A tyrosine flanked by leucines on a helix is the landmark of this site on the DUF1353 domain-containing protein from Brevundimonas. The binder is a nanobody (VHH). Every structure and binding effect described here is a computational prediction, with nothing measured.

Target sequence: MSRFTDATWRETGETRAGRPIVCLTSPLSYDVGFLGSGWAITAPEGFCTDLASIPRLILRTEWGQRLAGQIARSAVVHDRMRTDRRWPKLLGDYVFLEAMGVDGVSRVSRAVAFVAVLLNFNRD

Starting nanobody: QLQLVESGGGLVQAGGSLRLSCTASGSGDYMGWFRQGPGKEREFVAVIFISSGKTYYVDSVKGRFTISRDNAKNTLYLQMNSLKSEDTAVYYCAAVNAEGPQAFYWGKGTRVTVSS

A model of the two together, with the target as the first chain:
Amino acid sequence: MSRFTDATWRETGETRAGRPIVCLTSPLSYDVGFLGSGWAITAPEGFCTDLASIPRLILRTEWGQRLAGQIARSAVVHDRMRTDRRWPKLLGDYVFLEAMGVDGVSRVSRAVAFVAVLLNFNRD
Amino acid sequence: QLQLVESGGGLVQAGGSLRLSCTASGSGDYMGWFRQGPGKEREFVAVIFISSGKTYYVDSVKGRFTISRDNAKNTLYLQMNSLKSEDTAVYYCAAVNAEGPQAFYWGKGTRVTVSS
Repeated sequence: MSRFTDATWRETGETRAGRPIVCLTSPLSYDVGFLGSGWAITAPEGFCTDLASIPRLILRTEWGQRLAGQIARSAVVHDRMRTDRRWPKLLGDYVFLEAMGVDGVSRVSRAVAFVAVLLNFNRD
Repeated sequence: QLQLVESGGGLVQAGGSLRLSCTASGSGDYMGWFRQGPGKEREFVAVIFISSGKTYYVDSVKGRFTISRDNAKNTLYLQMNSLKSEDTAVYYCAAVNAEGPQAFYWGKGTRVTVSS
């Protein structure tokens, strides 16, 4: 069983600050803590993001580009939480960490991505 | 395996106060309280970061609820004052441990009922 719902998205062909903008074509939902916990983060159909949670520096390497693919769903969840005012930044950063682990991202890779968002105080 | 046990729930009149406690079997990066009202999603209430002591609250409880922690006893508290009927919920203690694929841990909850 998966704590993520299956979701689809499209690339818009547009960019923001050099990042491609993608939009969900179906909802993405993530159950925090365990399946059926009662706390789900939902990015609705039509939610658009430049995946700003993916650090720009890692996108410059082939390793970083593969990592970006592995963490895409988690980054959508994190970006949704960054735009939703119901909880503080750090709570969203820890949800991002957990979600990457659920998607099978290695300990080293998710630690790199987590530290990057943790240290990004200027992004809300 | 991080284990959390809540206590202190009960029936209280509107305008009253109640203090919830949560005992943890270990430490984490932060601890907090969530609640789930009848037929509703679980919602964030309050969190405290263990290392800094910094706290955050959902807007609906600011000025009424105070989260605190006794580090020596590894016990989390939620002081709830000026209770309203909309505060009626099962209150869950939560903890964050950054190790492994599961970062969030929940207790079984303690029921708070606020009567008019």

Numbering runs sequentially along each chain and follows no antibody scheme. The tyrosine is target Y94, initially contacted by binder D29 and Y30 in CDR1 and V96 and F104 in CDR3. Each candidate changes the nanobody and is compared with the reference, the best design so far.

## Candidate 1: A98Q

A98Q, in CDR3, is expected to give a weaker binder. The alanine only grazes target Y94 and L97, and with glutamine no reliable complex emerges. A longer, polar side chain may be a poor match for these largely hydrophobic neighbours.

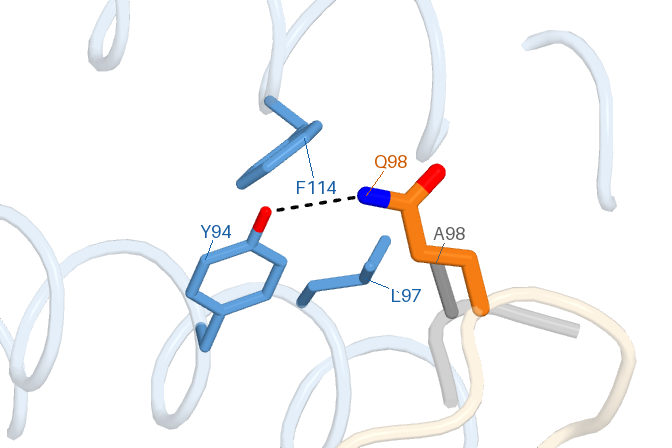
A98Q is shown with target Y94, L97 and F114, with the old side chain in gray, the new one in orange and target residues in blue. In every panel, a dashed line is a polar contact in that particular model; only those that persist from model to model count as bonds in the text.

## Candidate 2: Q102D and F104R

Together, Q102D and F104R underperform badly in silico. In the reference, binder Q102 hydrogen-bonds to the backbone of target G33, while F104 nestles among target V32, W39, L91, Y94, V95 and E98. The candidate cannot be placed with confidence. Burying a charge in that mostly nonpolar pocket is a plausible cause, although the two changes are not separated here.

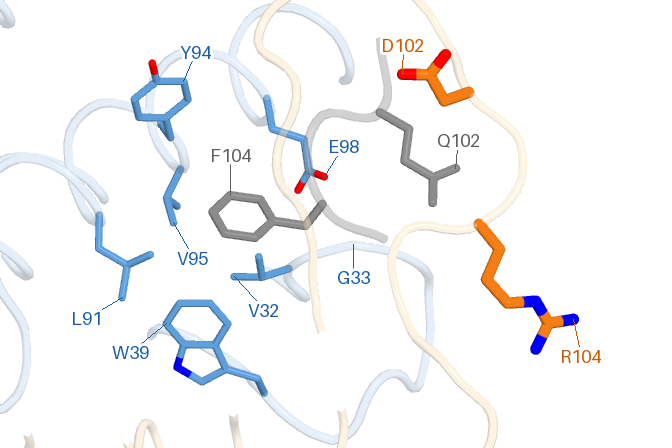
Q102D and F104R are overlaid on the earlier pose, near target G33, W39, Y94 and E98.

## Candidate 3: F104L

F104L alone is predicted to be severely damaging. With the ring gone from the pocket, there is no dependable binding mode. Leucine is also hydrophobic, so the pocket appears to need the size or flat shape of phenylalanine as well.

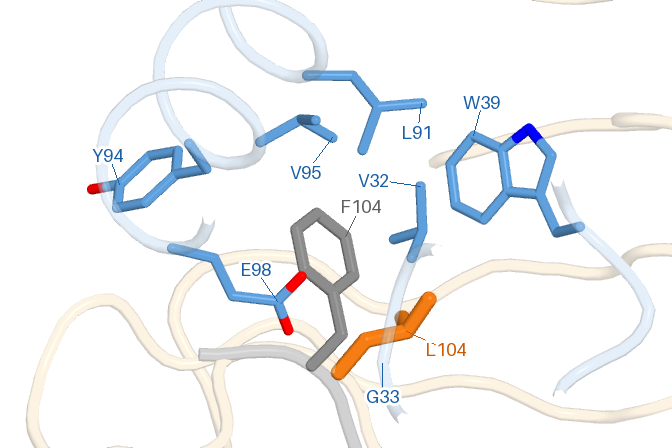
F104L is drawn among target V32, W39, L91, Y94, V95 and E98.

## Candidate 4: Q102Y

Q102Y is predicted to be tolerated, without displacing the reference. The tyrosine trades the hydrogen bond to target G33 for packing against target L97, and binder A103 loses its packing and backbone hydrogen bond with target E98. The gain and losses may roughly cancel.

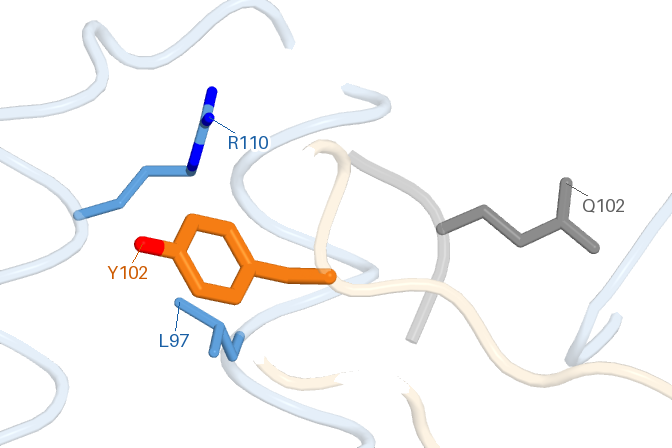
Q102Y appears beside target L97 and R110, with the old binder overlaid on the new pose.

## Candidate 5: F49W and F104K

Combining F49W in CDR2 with F104K is expected to make a much weaker binder. The original rings rest on target L90 and in the pocket, respectively, whereas the candidate finds no convincing position. Lysine in the pocket is the likelier culprit, given F104L, but the tryptophan's own effect is unknown.

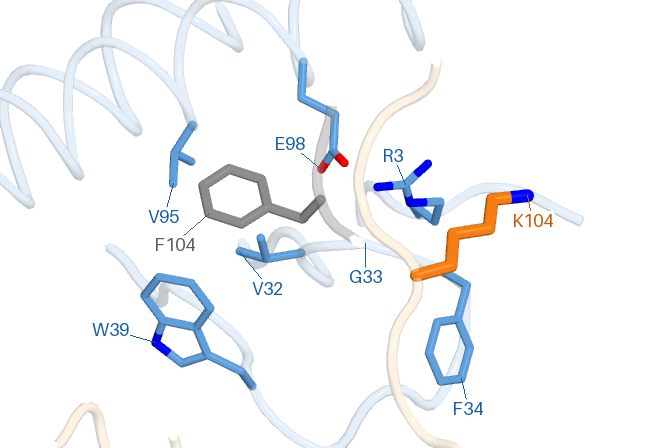
F104K is overlaid on the earlier pose, with target V32, F34, W39, V95 and E98.

## Candidate 6: P101Y and F104L

With P101Y and F104L, the modelled interface deteriorates sharply. Binder P101 originally touches target G101, but the new complex is too uncertain to read contacts from. F104L already causes a large loss alone, and the tyrosine does not rescue it.

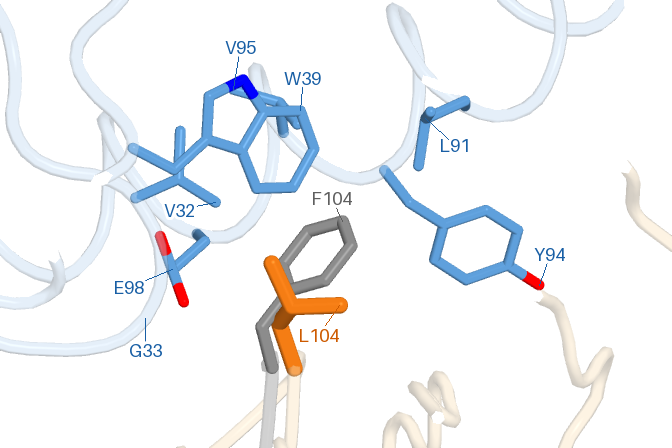
F104L is shown with target V32, G33, W39, L91, Y94, V95 and E98.

## Candidate 7: D29Q

D29Q performs about as well as the reference in silico and is not kept. Aspartate both packs against and hydrogen-bonds to target Y94, while glutamine retains only the packing. That suggests this particular hydrogen bond contributes little.

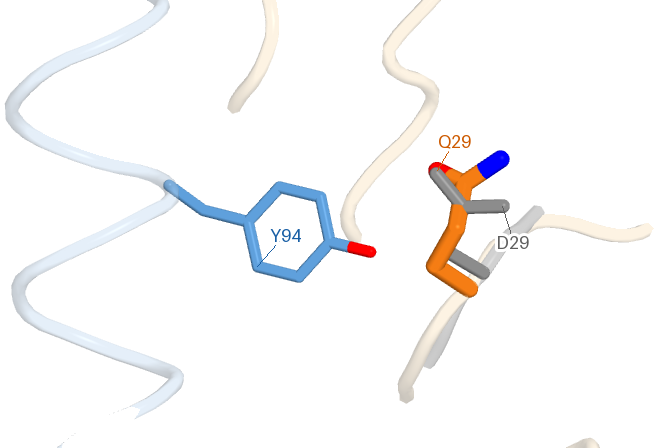
D29Q is drawn next to target Y94.

## Candidate 8: Y30L

Y30L is predicted to be advantageous and becomes the reference. The binder's tyrosine lies against target L91 and Y94, and leucine at this stage contacts only Y94. A smaller aliphatic side chain may fit more comfortably beside the target's ring, but the contacts alone do not explain the gain.

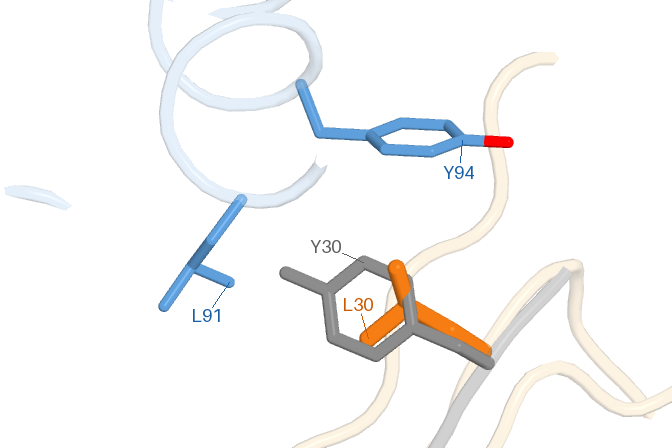
Y30L is shown beside target L91 and Y94.

## Candidate 9: A98V

Adding A98V leaves predicted binding about level, so alanine stays. Valine turns a glancing touch on target Y94 and L97 into real packing. There seems to be room for a branched hydrophobic side chain here, although filling it brings no clear benefit.

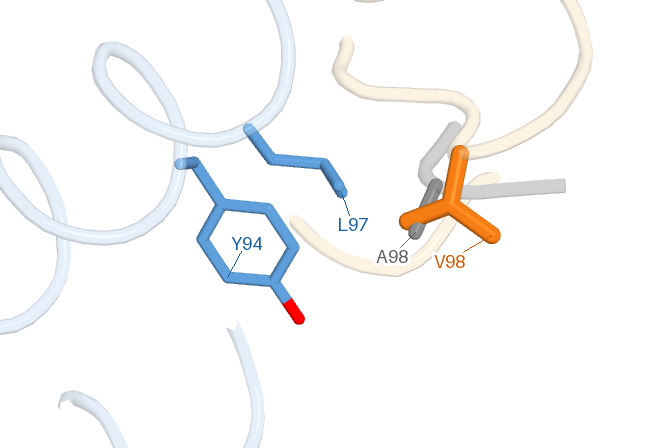
A98V appears with target Y94 and L97.

## Candidate 10: Q102P

The modelled interface improves with Q102P, which joins Y30L in the reference. Proline gives up the hydrogen bond to target G33 and settles against target L97. Meanwhile, binder A103 and F104 stop packing against target E98 and W39, respectively. Tyrosine also reaches L97, in candidate 4, without a gain, so proline's advantage may come from its compact shape or from restricting the CDR3 backbone.

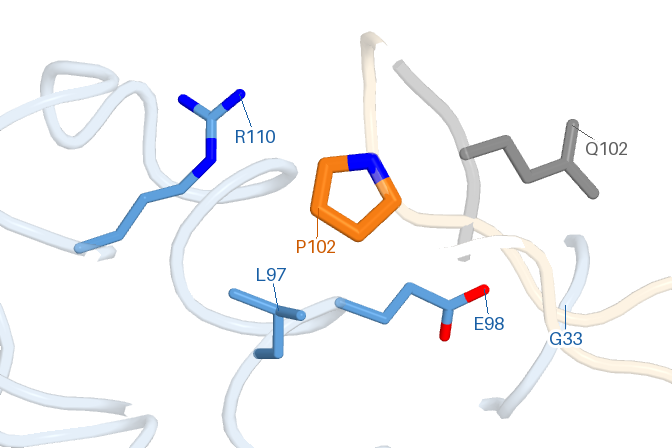
Q102P is drawn with target G33, L97, E98 and R110.

## Candidate 11: N97G and P101E

N97G with P101E makes no clear difference in silico, and neither is kept. Binder position 97 has no lasting target contact before or after, and glutamate loses proline's faint touch on target R110. Binder D29 picks up a hydrogen bond to target Y94, a bond that again seems to matter little.

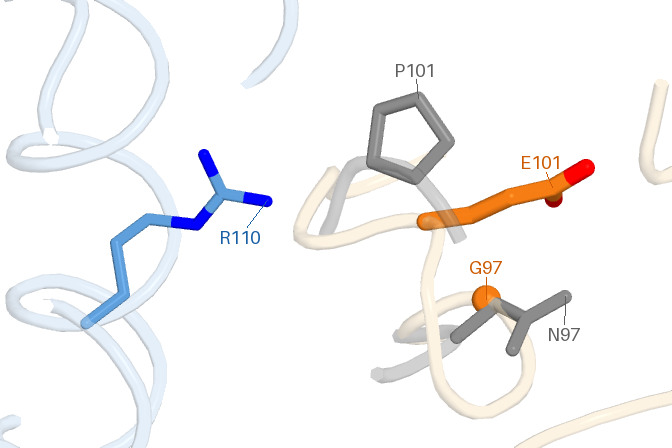
N97G and P101E are shown with target R110.

## Candidate 12: A103R

The A103R candidate is expected to bind much like the reference, which stands. Alanine now only brushes target E98, whereas arginine reaches the backbone of target G33 and forms a hydrogen bond. The cost of ordering and desolvating a long, charged side chain may offset that bond.

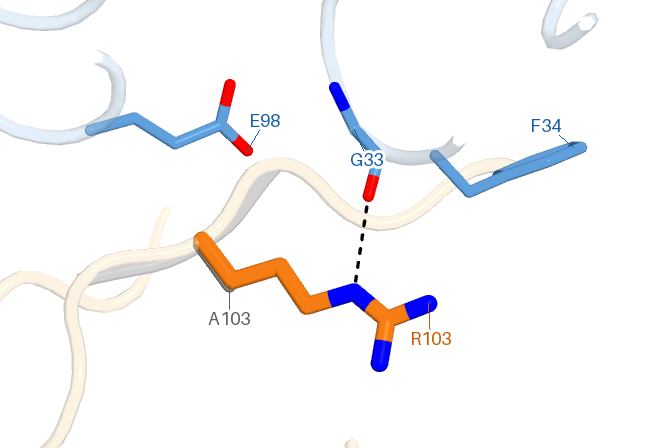
A103R appears near target G33, F34 and E98.

## Candidate 13: V96F and F104L

The pair V96F and F104L underperforms by a wide margin in silico. Binder F96 keeps valine's contact with target Y94 and adds E98. L104 retains the backbone hydrogen bond to target E98 and touches V32 and W39, but loses the ring's packing against L91, Y94, V95 and E98. Binder W106 also loses its hydrogen bond to the backbone of target V32. A ring added nearby apparently cannot replace the one in the pocket.

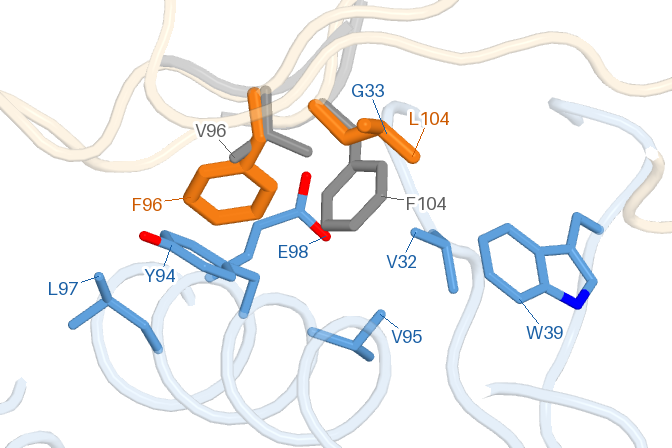
V96F and F104L are drawn among target V32, W39, Y94, V95, L97 and E98.

## Candidate 14: F104H

F104H is predicted to be highly damaging. Where phenylalanine spans the pocket from target V32 to the helix, histidine yields no trustworthy complex. Its ring is flat but smaller and more polar, which suggests that aromatic character alone is insufficient.

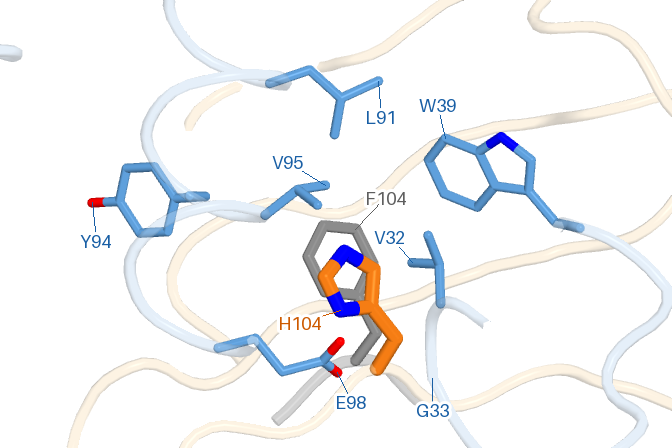
F104H is shown among target V32, W39, L91, Y94, V95 and E98.

## Candidate 15: F49Y and E99D

F49Y plus E99D is predicted to be tolerated, and the reference is unchanged. Binder F49 now contacts target L90 and Y94. Tyrosine keeps L90 and exchanges the Y94 contact for a hydrogen bond to the backbone of target L91, perhaps an even trade. Neither acid at binder position 99 engages the target consistently.

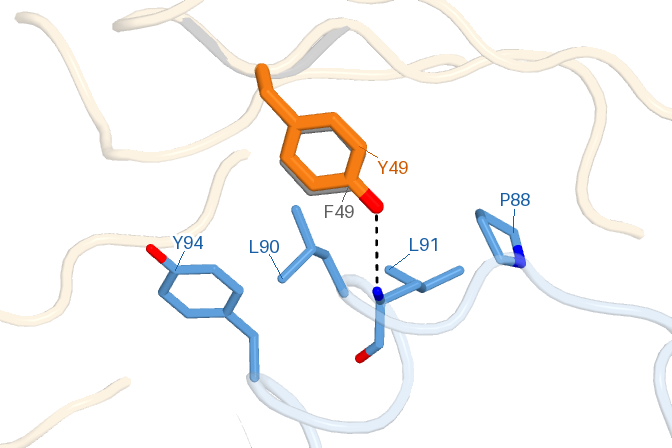
F49Y appears with target P88, L90, L91 and Y94.

## Candidate 16: F49R and A98I

The candidate with F49R and A98I is expected to be a stronger binder, and both changes are carried forward. Arginine leaves target Y94 but keeps L90 and reaches L118, plausibly using its long aliphatic stem. Isoleucine packs against target Y94, which alanine only skims. Elsewhere, binder F34 gains contact with target L91, and binder Y56 with target L90. Broader hydrophobic coverage may explain the gain, but neither change can be credited alone.

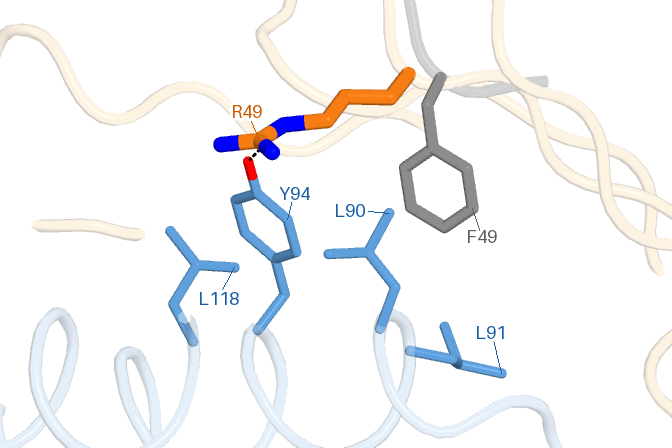
F49R is drawn with target L90, L91, Y94 and L118.

## Candidate 17: V96M

With V96M, the modelled interface neither improves nor deteriorates appreciably, so valine stays. Methionine keeps the contact with target Y94 and extends to L97 and E98. Its greater flexibility may cancel the value of the extra packing.

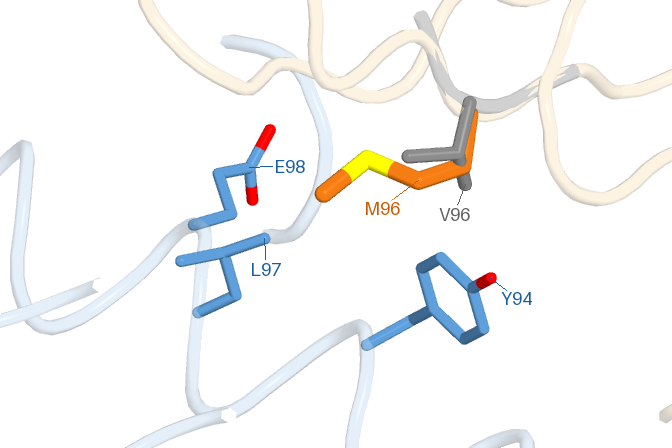
V96M is shown beside target Y94, L97 and E98.

## The final design

The best design is candidate 16, carrying Y30L, F49R, A98I and Q102P. It far outperforms the starting nanobody in silico, and its interface is predicted with confidence.

Final sequence: QLQLVESGGGLVQAGGSLRLSCTASGSGDLMGWFRQGPGKEREFVAVIRISSGKTYYVDSVKGRFTISRDNAKNTLYLQMNSLKSEDTAVYYCAAVNIEGPPAFYWGKGTRVTVSS

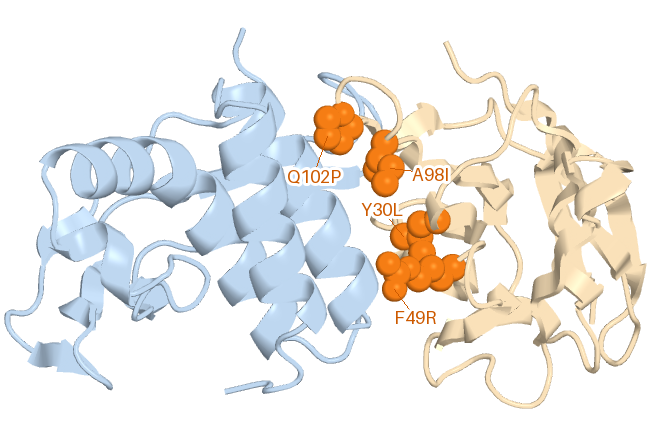
The whole final complex shows the target in pale blue and the binder in pale orange, with side chains that differ from the start as orange spheres.

## What this target wants

Above all, the predictions favor phenylalanine at binder position 104, with its ring among target V32, L91, Y94 and V95 and its backbone hydrogen-bonded to target E98. Around it, they favor aliphatic side chains against target Y94 (binder L30, V96 and I98) and proline at 102 against target L97 and R110. Arginine at 49, favored in combination with I98, extends the interface to target L118.

The unchanged residues supply the rest of the modelled interface. Binder F34, R42 and W106 gather around target W39, while binder F44 and Y56 cover target P88 and its neighbours. Their individual importance is untested.

The predictions argue against replacing F104: leucine and histidine are each very costly alone, as are the pairs containing lysine or arginine. Glutamine at binder position 98 is also disfavored. New hydrogen bonds from positions 49 or 103, and extra reach from 96, bring no clear predicted gain.